# A helical minibinder against a hydrogenase maturation protease

The target is a hydrogenase maturation protease from Pseudomonadota: MNDWLIIGIGNRLRRDDAVGPRVVDRLEKRGLQCQEHSGEGAGLISAWEAYPRVLLIDATRSDAKPGTIHQINAIEQTVPTDLFHYSSHQFGVAEAIEMARTLKRLPDQLWLVGIEGENFGYGEELTPQVNNVLDQAEQIILARIRA

The starting design is a 94-residue minibinder: DDDERIIRFLKEELRQLRRQYRATKKYQRELQRLLERVERRDDDDAEEEEARIERLIRRLFRELEYLEEKFEEVEREARYYERRARRRRRRRRR

The predicted pose of the binder on its target:
């Protein structure tokens, strides 16, 4: 647990795109080492480079029901680019991981926890469907990093 | 006041976009340097690695274009609300 870095990816000002930061707020209260990041992929490598074990939390946009929680071992598999494409960004989390692989800057362990969003418009509040899974997301992450 | 809250929100978004732009430029430069080193190599894997690096550089370039367009959009929006707020203050002072 002590050598994990947990990064909440998102924009607190874009409704469900704040879910990563909101889960990080909860985990930080438990004494875990947490950071918040905007979700653009270019700077993400610098954020994690001092840590051997990293877990990223981000919103997803797919066919899944809002509040669905996805878990991906990003060391062992290519991250689907369309799953984490929650905005018009051209270089996101999947691209950052590929860039880190190319620059030989992947951590020893890298997990993504994706939480399916519903509304990404202007505003600070999560939708009820996403807000209702914050406890579950927290427990999934704790189980992952304790394993 | 709603206008002032929106202005603060948009100004924070502008700051975030500037940080994103700087990071994107930084890694584009790093990848370009790596590409130059790989291009000087003459081993079997160099060509495939070059192609991977070139794809990443192209995606970073597209991201810079997106960030420039988004910055201009958010900046225009911020100016609109700033002008609207000033007009309302002038009316109240009369």
């Amino acid at each position: 647990m002590n050598d994990w870095l947990i990064i909440g990816i998102g924009n607190r000002l874009r409704r469900d795109d704040a879910v990563g930061p909101r889960v990080v707020d909860r985990l930080e209260k438990r004494g875990l080492q947490c950071q918040e990041h905007s979700g653009e992929g270019a700077g993400l490598i610098s954020a994690w480079e001092a840590y051997p074990r990293v877990l990223l939390i981000d919103a997803t946009r797919s066919d899944a029901k809002p509040g669905t929680i996805h878990q991906i071992n990003a060391i062992e598999q290519t991250v689907p680019t369309d799953l984490f494409h929650y905005s018009s960004h051209q270089f996101g989390v999947a691209e950052a991981i590929e860039m880190a692989r190319t620059l030989k800057r992947l951590p020893d362990q890298l997990w993504l926890v994706g939480i399916e969003g519903e509304n990404f418009g202007y505003g600070e509040e999560l939708t009820p469907q996403v807000n209702n899974v914050l406890d579950q997301a927290e427990q999934i992450i704790l189980a992952r990093i304790r394993a | 006041d709603d206008d002032e809250r929106i202005i603060r929100f948009l100004k924070e978004e502008l700051r975030q976009l500037r940080r994103q732009y700087r990071a994107t430029k930084k890694y584009q430069r790093e990848l370009q340097r790596l590409l130059e080193r790989v291009e000087r190599r003459d081993d079997d894997d160099a060509e495939e690695e070059e192609a991977r690096i070139e794809r990443l550089i192209r995606r970073l370039f597209r991201e810079l274009e997106y960030l420039e367009e988004k910055f201009e959009e958010v900046e225009r929006e911020a100016r609109y609300y700033e002008r609207r707020a000033r007009r309302r203050r002038r009316r109240r002072r009369r």

The binder lays two helices across the target. Helix 1 runs past the target's L13, E40 and A42 toward M99, L103 and R105. Helix 2 covers the target's T102, M99, E95 and the loop from S88 to F91. All structures and outcomes here come from prediction, and no binding was measured. Each candidate adds mutations to the best design so far and is compared with it.

## Along helix 1 and beside the H89 loop

The first candidate, Q20L, E30K and Y66A, is predicted to bind far worse than the start. L20 still rests on the target's E40, but K30 replaces a salt bridge to the target's R105 with a like-charge encounter, and A66 gives up the tyrosine's packing on S88 and H89. Either loss could be costly.

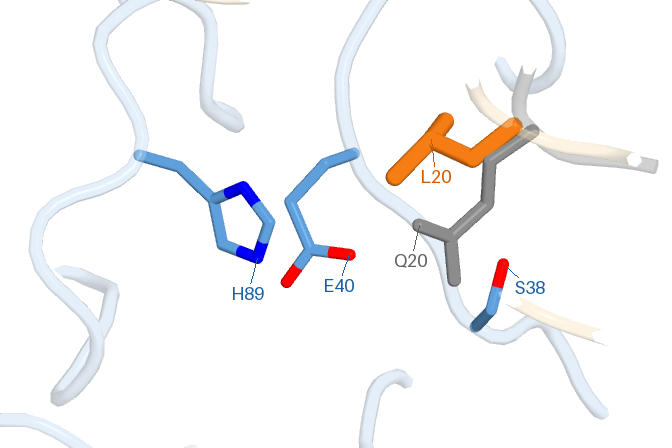
Q20L beside the target's S38, E40 and H89, with the old side chain gray, the new one orange and target residues blue, as in the other close-ups. Dashes in these pictures mark polar contacts in a single prediction; the text follows the consensus of the predictions, so the two can differ.

With A23V, L34I and Y66D, predicted binding is worse. V23 keeps the contact with the target's A42, and I34 stays marginal. The clearest change is at 66, where aspartate leaves the target's S88 and H89 for Q90, perhaps a poor substitute for a broad ring against this loop.

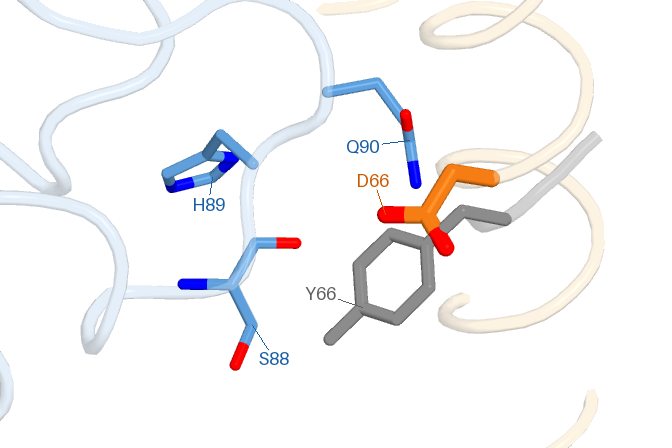
Y66D with the target's S88, H89 and Q90.

The combination F9Y, E12R and A23M is predicted to bind better and becomes the best design so far. M23 puts a longer nonpolar side chain on the target's A42. Yet Y9 loses the packing on the target's L13, the binder's R12 finds no steady partner, and its Y27 loses a hydrogen bond to S46. The contacts do not explain the gain.

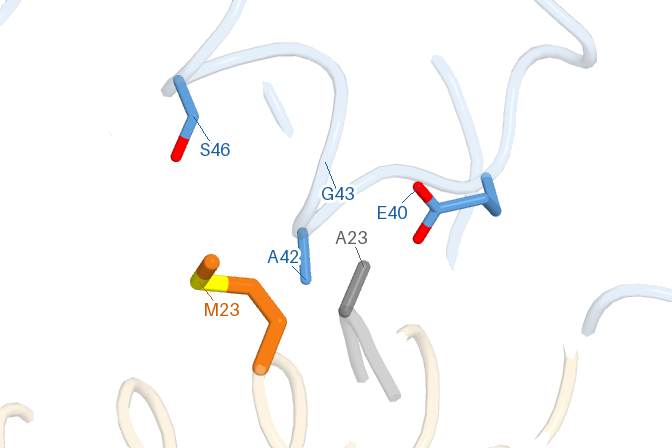
A23M with the target's E40, A42, G43 and S46.

## Helix 2 around F91

For L56V, R59H and L67Q, the model predicts far worse binding. The binder's L56 spans the target's F91, E98, M99 and T102, whereas the shorter valine reaches only F91 and M99. H59 loses arginine's salt bridge to E95 and its hydrogen bond to the Q90 backbone. Position 67 is peripheral with either residue, so the damage probably comes from the other two.

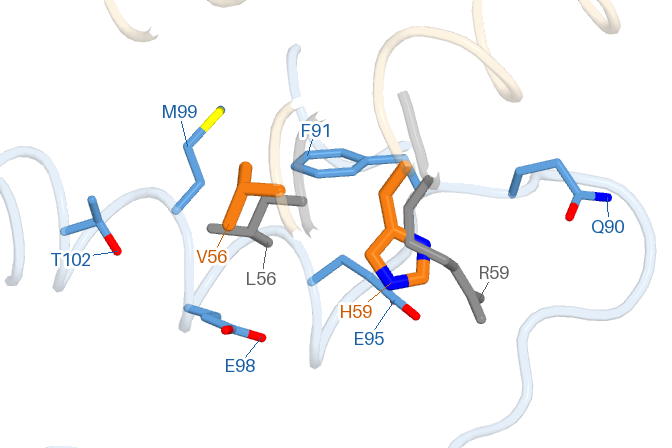
L56V and R59H with the target's Q90, F91, E95, E98, M99 and T102.

Y27M, E63R and Y66H are together predicted to bind far worse. The model cannot place this binder with confidence, so there are no new contacts to read. The original Y27 lies on the target's A42, I45, M99 and L103, E63 hydrogen-bonds to H89 and the Q90 and F91 backbone, and Y66 rests on S88 and H89. Disturbing all three may leave too little to fix the orientation.

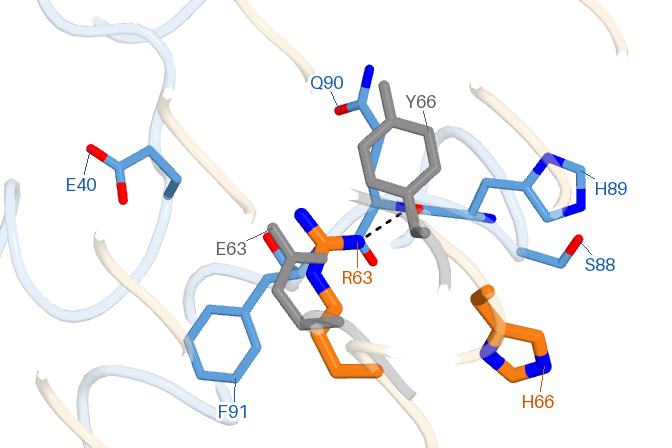
E63R and Y66H with the target's E40, S88, H89, Q90 and F91.

## Helix 1 near E40

The next candidate, E13R, L17I and Q20S, is predicted to bind better and is carried forward. S20 keeps the contact with the target's E40, while the binder's R13 and I17 only graze the surface. Elsewhere, the binder's R5 gains a salt bridge to E124, and Y9 gains hydrogen bonds to the target's N11 and R12 backbone, although helix 2 sheds some contacts. A smaller residue at 20 may let helix 1 settle differently, but its effect is not isolated.

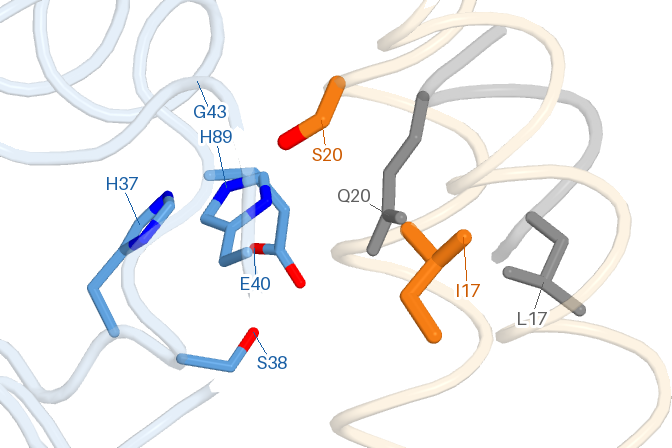
Q20S and L17I with the target's H37, S38, E40, G43 and H89.

## Outer faces and the hydrophobic patch

D1S, R18K and R59L leave predicted binding about the same, and are not kept. Positions 1 and 18 have no steady contact before or after. In the best design so far, R59 packs on the target's F91 and E95 without its earlier salt bridge, which may be why a loosely touching leucine is tolerated.

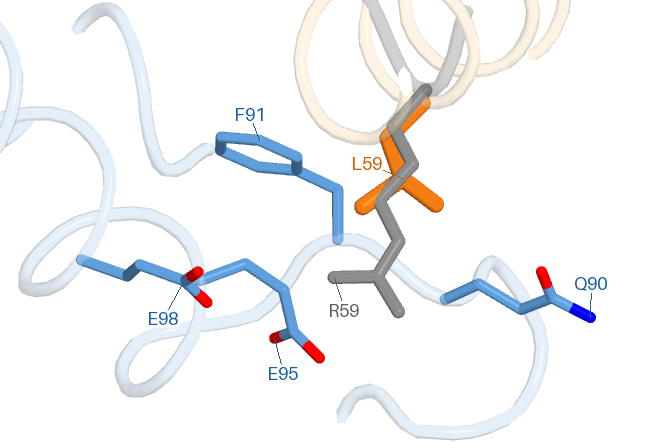
R59L with the target's Q90, F91, E95 and E98.

With K11E, R33E and E48A, the prediction is essentially unchanged, and the mutations are dropped. None of these positions holds a steady target contact with either residue. A salt bridge from the binder's R12 to the target's E36 disappears at no evident net cost.

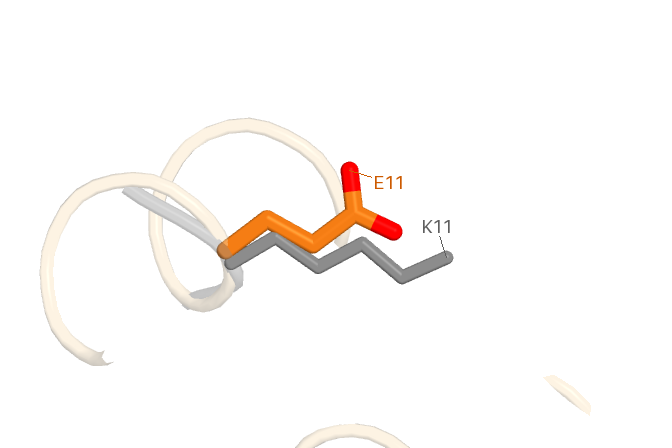
K11E, with no target residue close enough to be drawn.

D2R, Y27F and E49L are predicted to bind about as well, so the best design so far stands. F27 keeps tyrosine's packing on the target's A42, I45, M99, L103 and R105, suggesting that the hydroxyl is dispensable. R2 adds a salt bridge to the target's E124 and L49 brushes T102, without overall benefit.

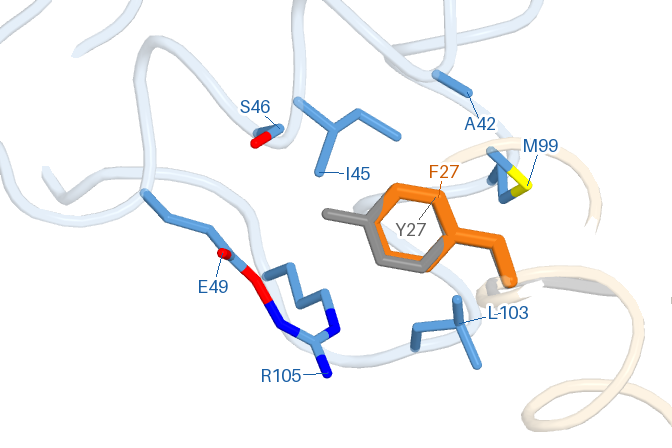
Y27F with the target's A42, I45, S46, E49, M99, L103 and R105.

## The strand and loop from E36 to E40

The candidate with I6E, S20D and K26R is predicted to bind worse. E6 brings a negative charge near the target's E124. D20 hydrogen-bonds to the target's H37 but no longer packs on E40, another acid and a plausible source of repulsion. R26 loses lysine's like-charge approach to R105, while the binder's Y9 and M23 lose their contacts with N11 and A42, respectively.

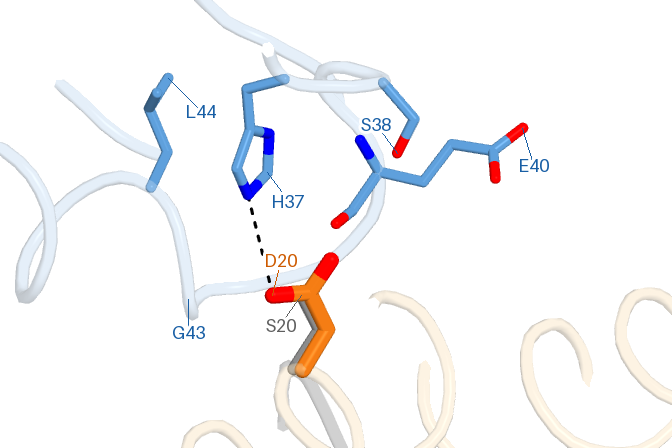
S20D with the target's H37, S38, E40, G43 and L44.

Q16F, R59L and E77L make no real difference to predicted binding and are set aside. Q16 hydrogen-bonds to the target's S38 and the E36 and S38 backbone. Phenylalanine trades those bonds for wider packing on H37, G39, E40 and G43, possibly an even exchange. L59 again touches only lightly, and position 77 remains marginal.

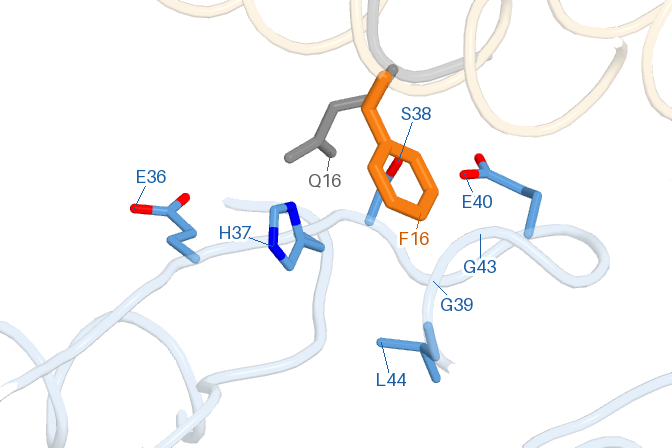
Q16F with the target's E36, H37, S38, G39, E40, G43 and L44.

## Around M99, L103 and R105

For E30R, L31N and L34F, predicted binding is far worse. R30 faces the target's R105 with a like charge where glutamate formed a salt bridge. Polar N31 largely loses leucine's packing on the target's M99 and L103, and F34 still only skims T102. Both positive replacements at 30 appear in much poorer candidates, which points toward charge pairing, though neither comes alone.

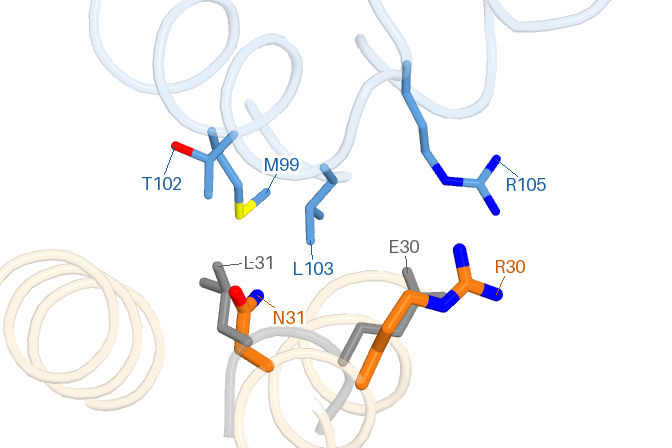
L31N and E30R with the target's M99, T102, L103 and R105.

Y27M, E63V and Y66M are predicted to bind worse. M27 keeps the hydrophobic contacts but loses the target's R105. V63 still packs on F91 but cannot hydrogen-bond to its backbone, and M66 leaves H89. This binder can be placed despite carrying M27, so methionine alone probably does not explain the earlier loss of a defined pose.

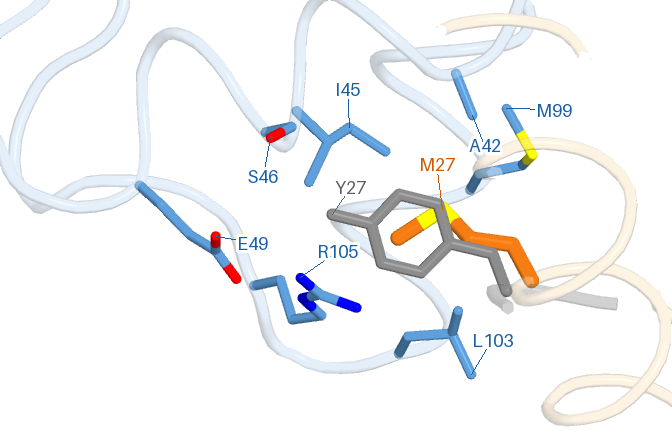
Y27M with the target's A42, I45, S46, E49, M99, L103 and R105.

## Beside E40 and G43, and across to helix 2

Q16M, S20Y and T24A give a design predicted to bind worse. M16 retains the target's H37 but loses glutamine's hydrogen bonds, without the extra packing that phenylalanine supplies. Y20 hydrogen-bonds to H37 and packs on E40 and G43, while position 24 stays marginal. The added contacts at 20 apparently do not offset the losses.

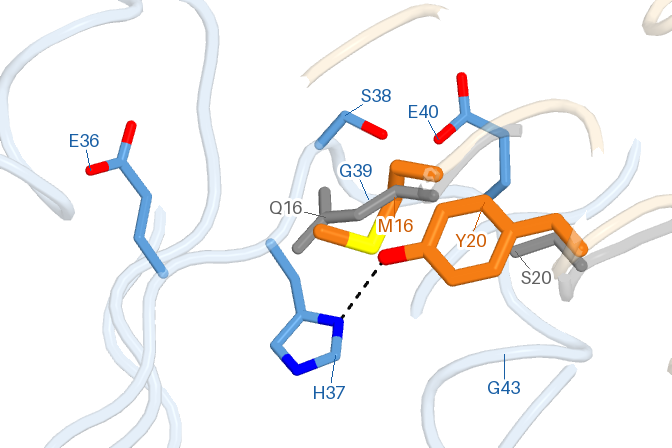
S20Y and Q16M with the target's E36, H37, S38, G39, E40 and G43.

With S20A, I53R and L60F, the model predicts worse binding. A20 still packs on the target's E40, F60 keeps F91 and M99, and R53 meets T102 more fully. The binder's L56 loses F91, perhaps crowded by the new ring, but that loss also occurs in neutral candidates. The contacts leave the cause unclear.

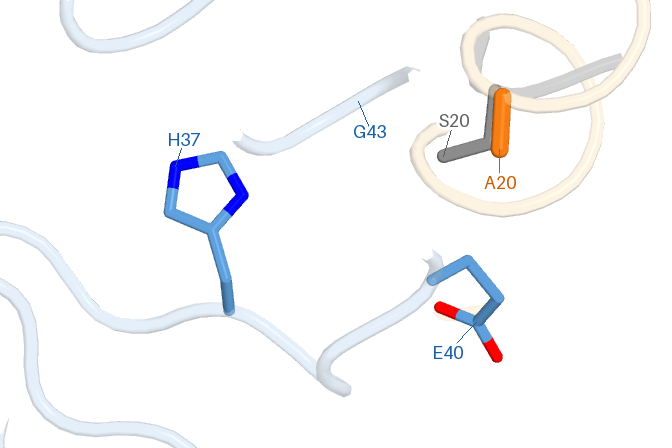
S20A with the target's H37, E40 and G43.

## What the target wants

The best design overall carries F9Y, E12R, E13R, L17I, Q20S and A23M. It has a confidently modelled interface and is predicted to bind far better than the start.

Its sequence is: DDDERIIRYLKRRLRQIRRSYRMTKKYQRELQRLLERVERRDDDDAEEEEARIERLIRRLFRELEYLEEKFEEVEREARYYERRARRRRRRRRR

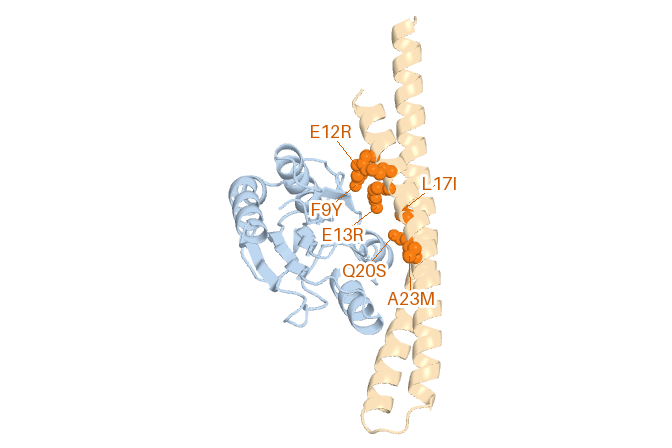
The final complex, with the target pale blue, the binder pale orange and side chains that differ from the start as orange spheres.

Because mutations come in groups, these preferences are inferences. The predictions favor a hydrophobic centre over the target's I45, F91, M99 and L103, formed by an aromatic residue at binder position 27 and leucines at 31, 56 and 60. Around it, they favor E30 facing the target's R105, E63 bonding to the F91 backbone, and Y66 against H89.

Along helix 1, the favored design has Y9 at the target's N11, M23 on A42, and a small, polar S20 beside E40. Position 16 seems to need either glutamine's hydrogen bonds or a ring's wider packing. Position 59 tolerates leucine, and the tested changes away from the interface show little effect.

The predictions argue against a positive charge at 30, acids near the target's E40 or E124, smaller or polar residues at 31 and 56, and replacing E63 and Y66 together.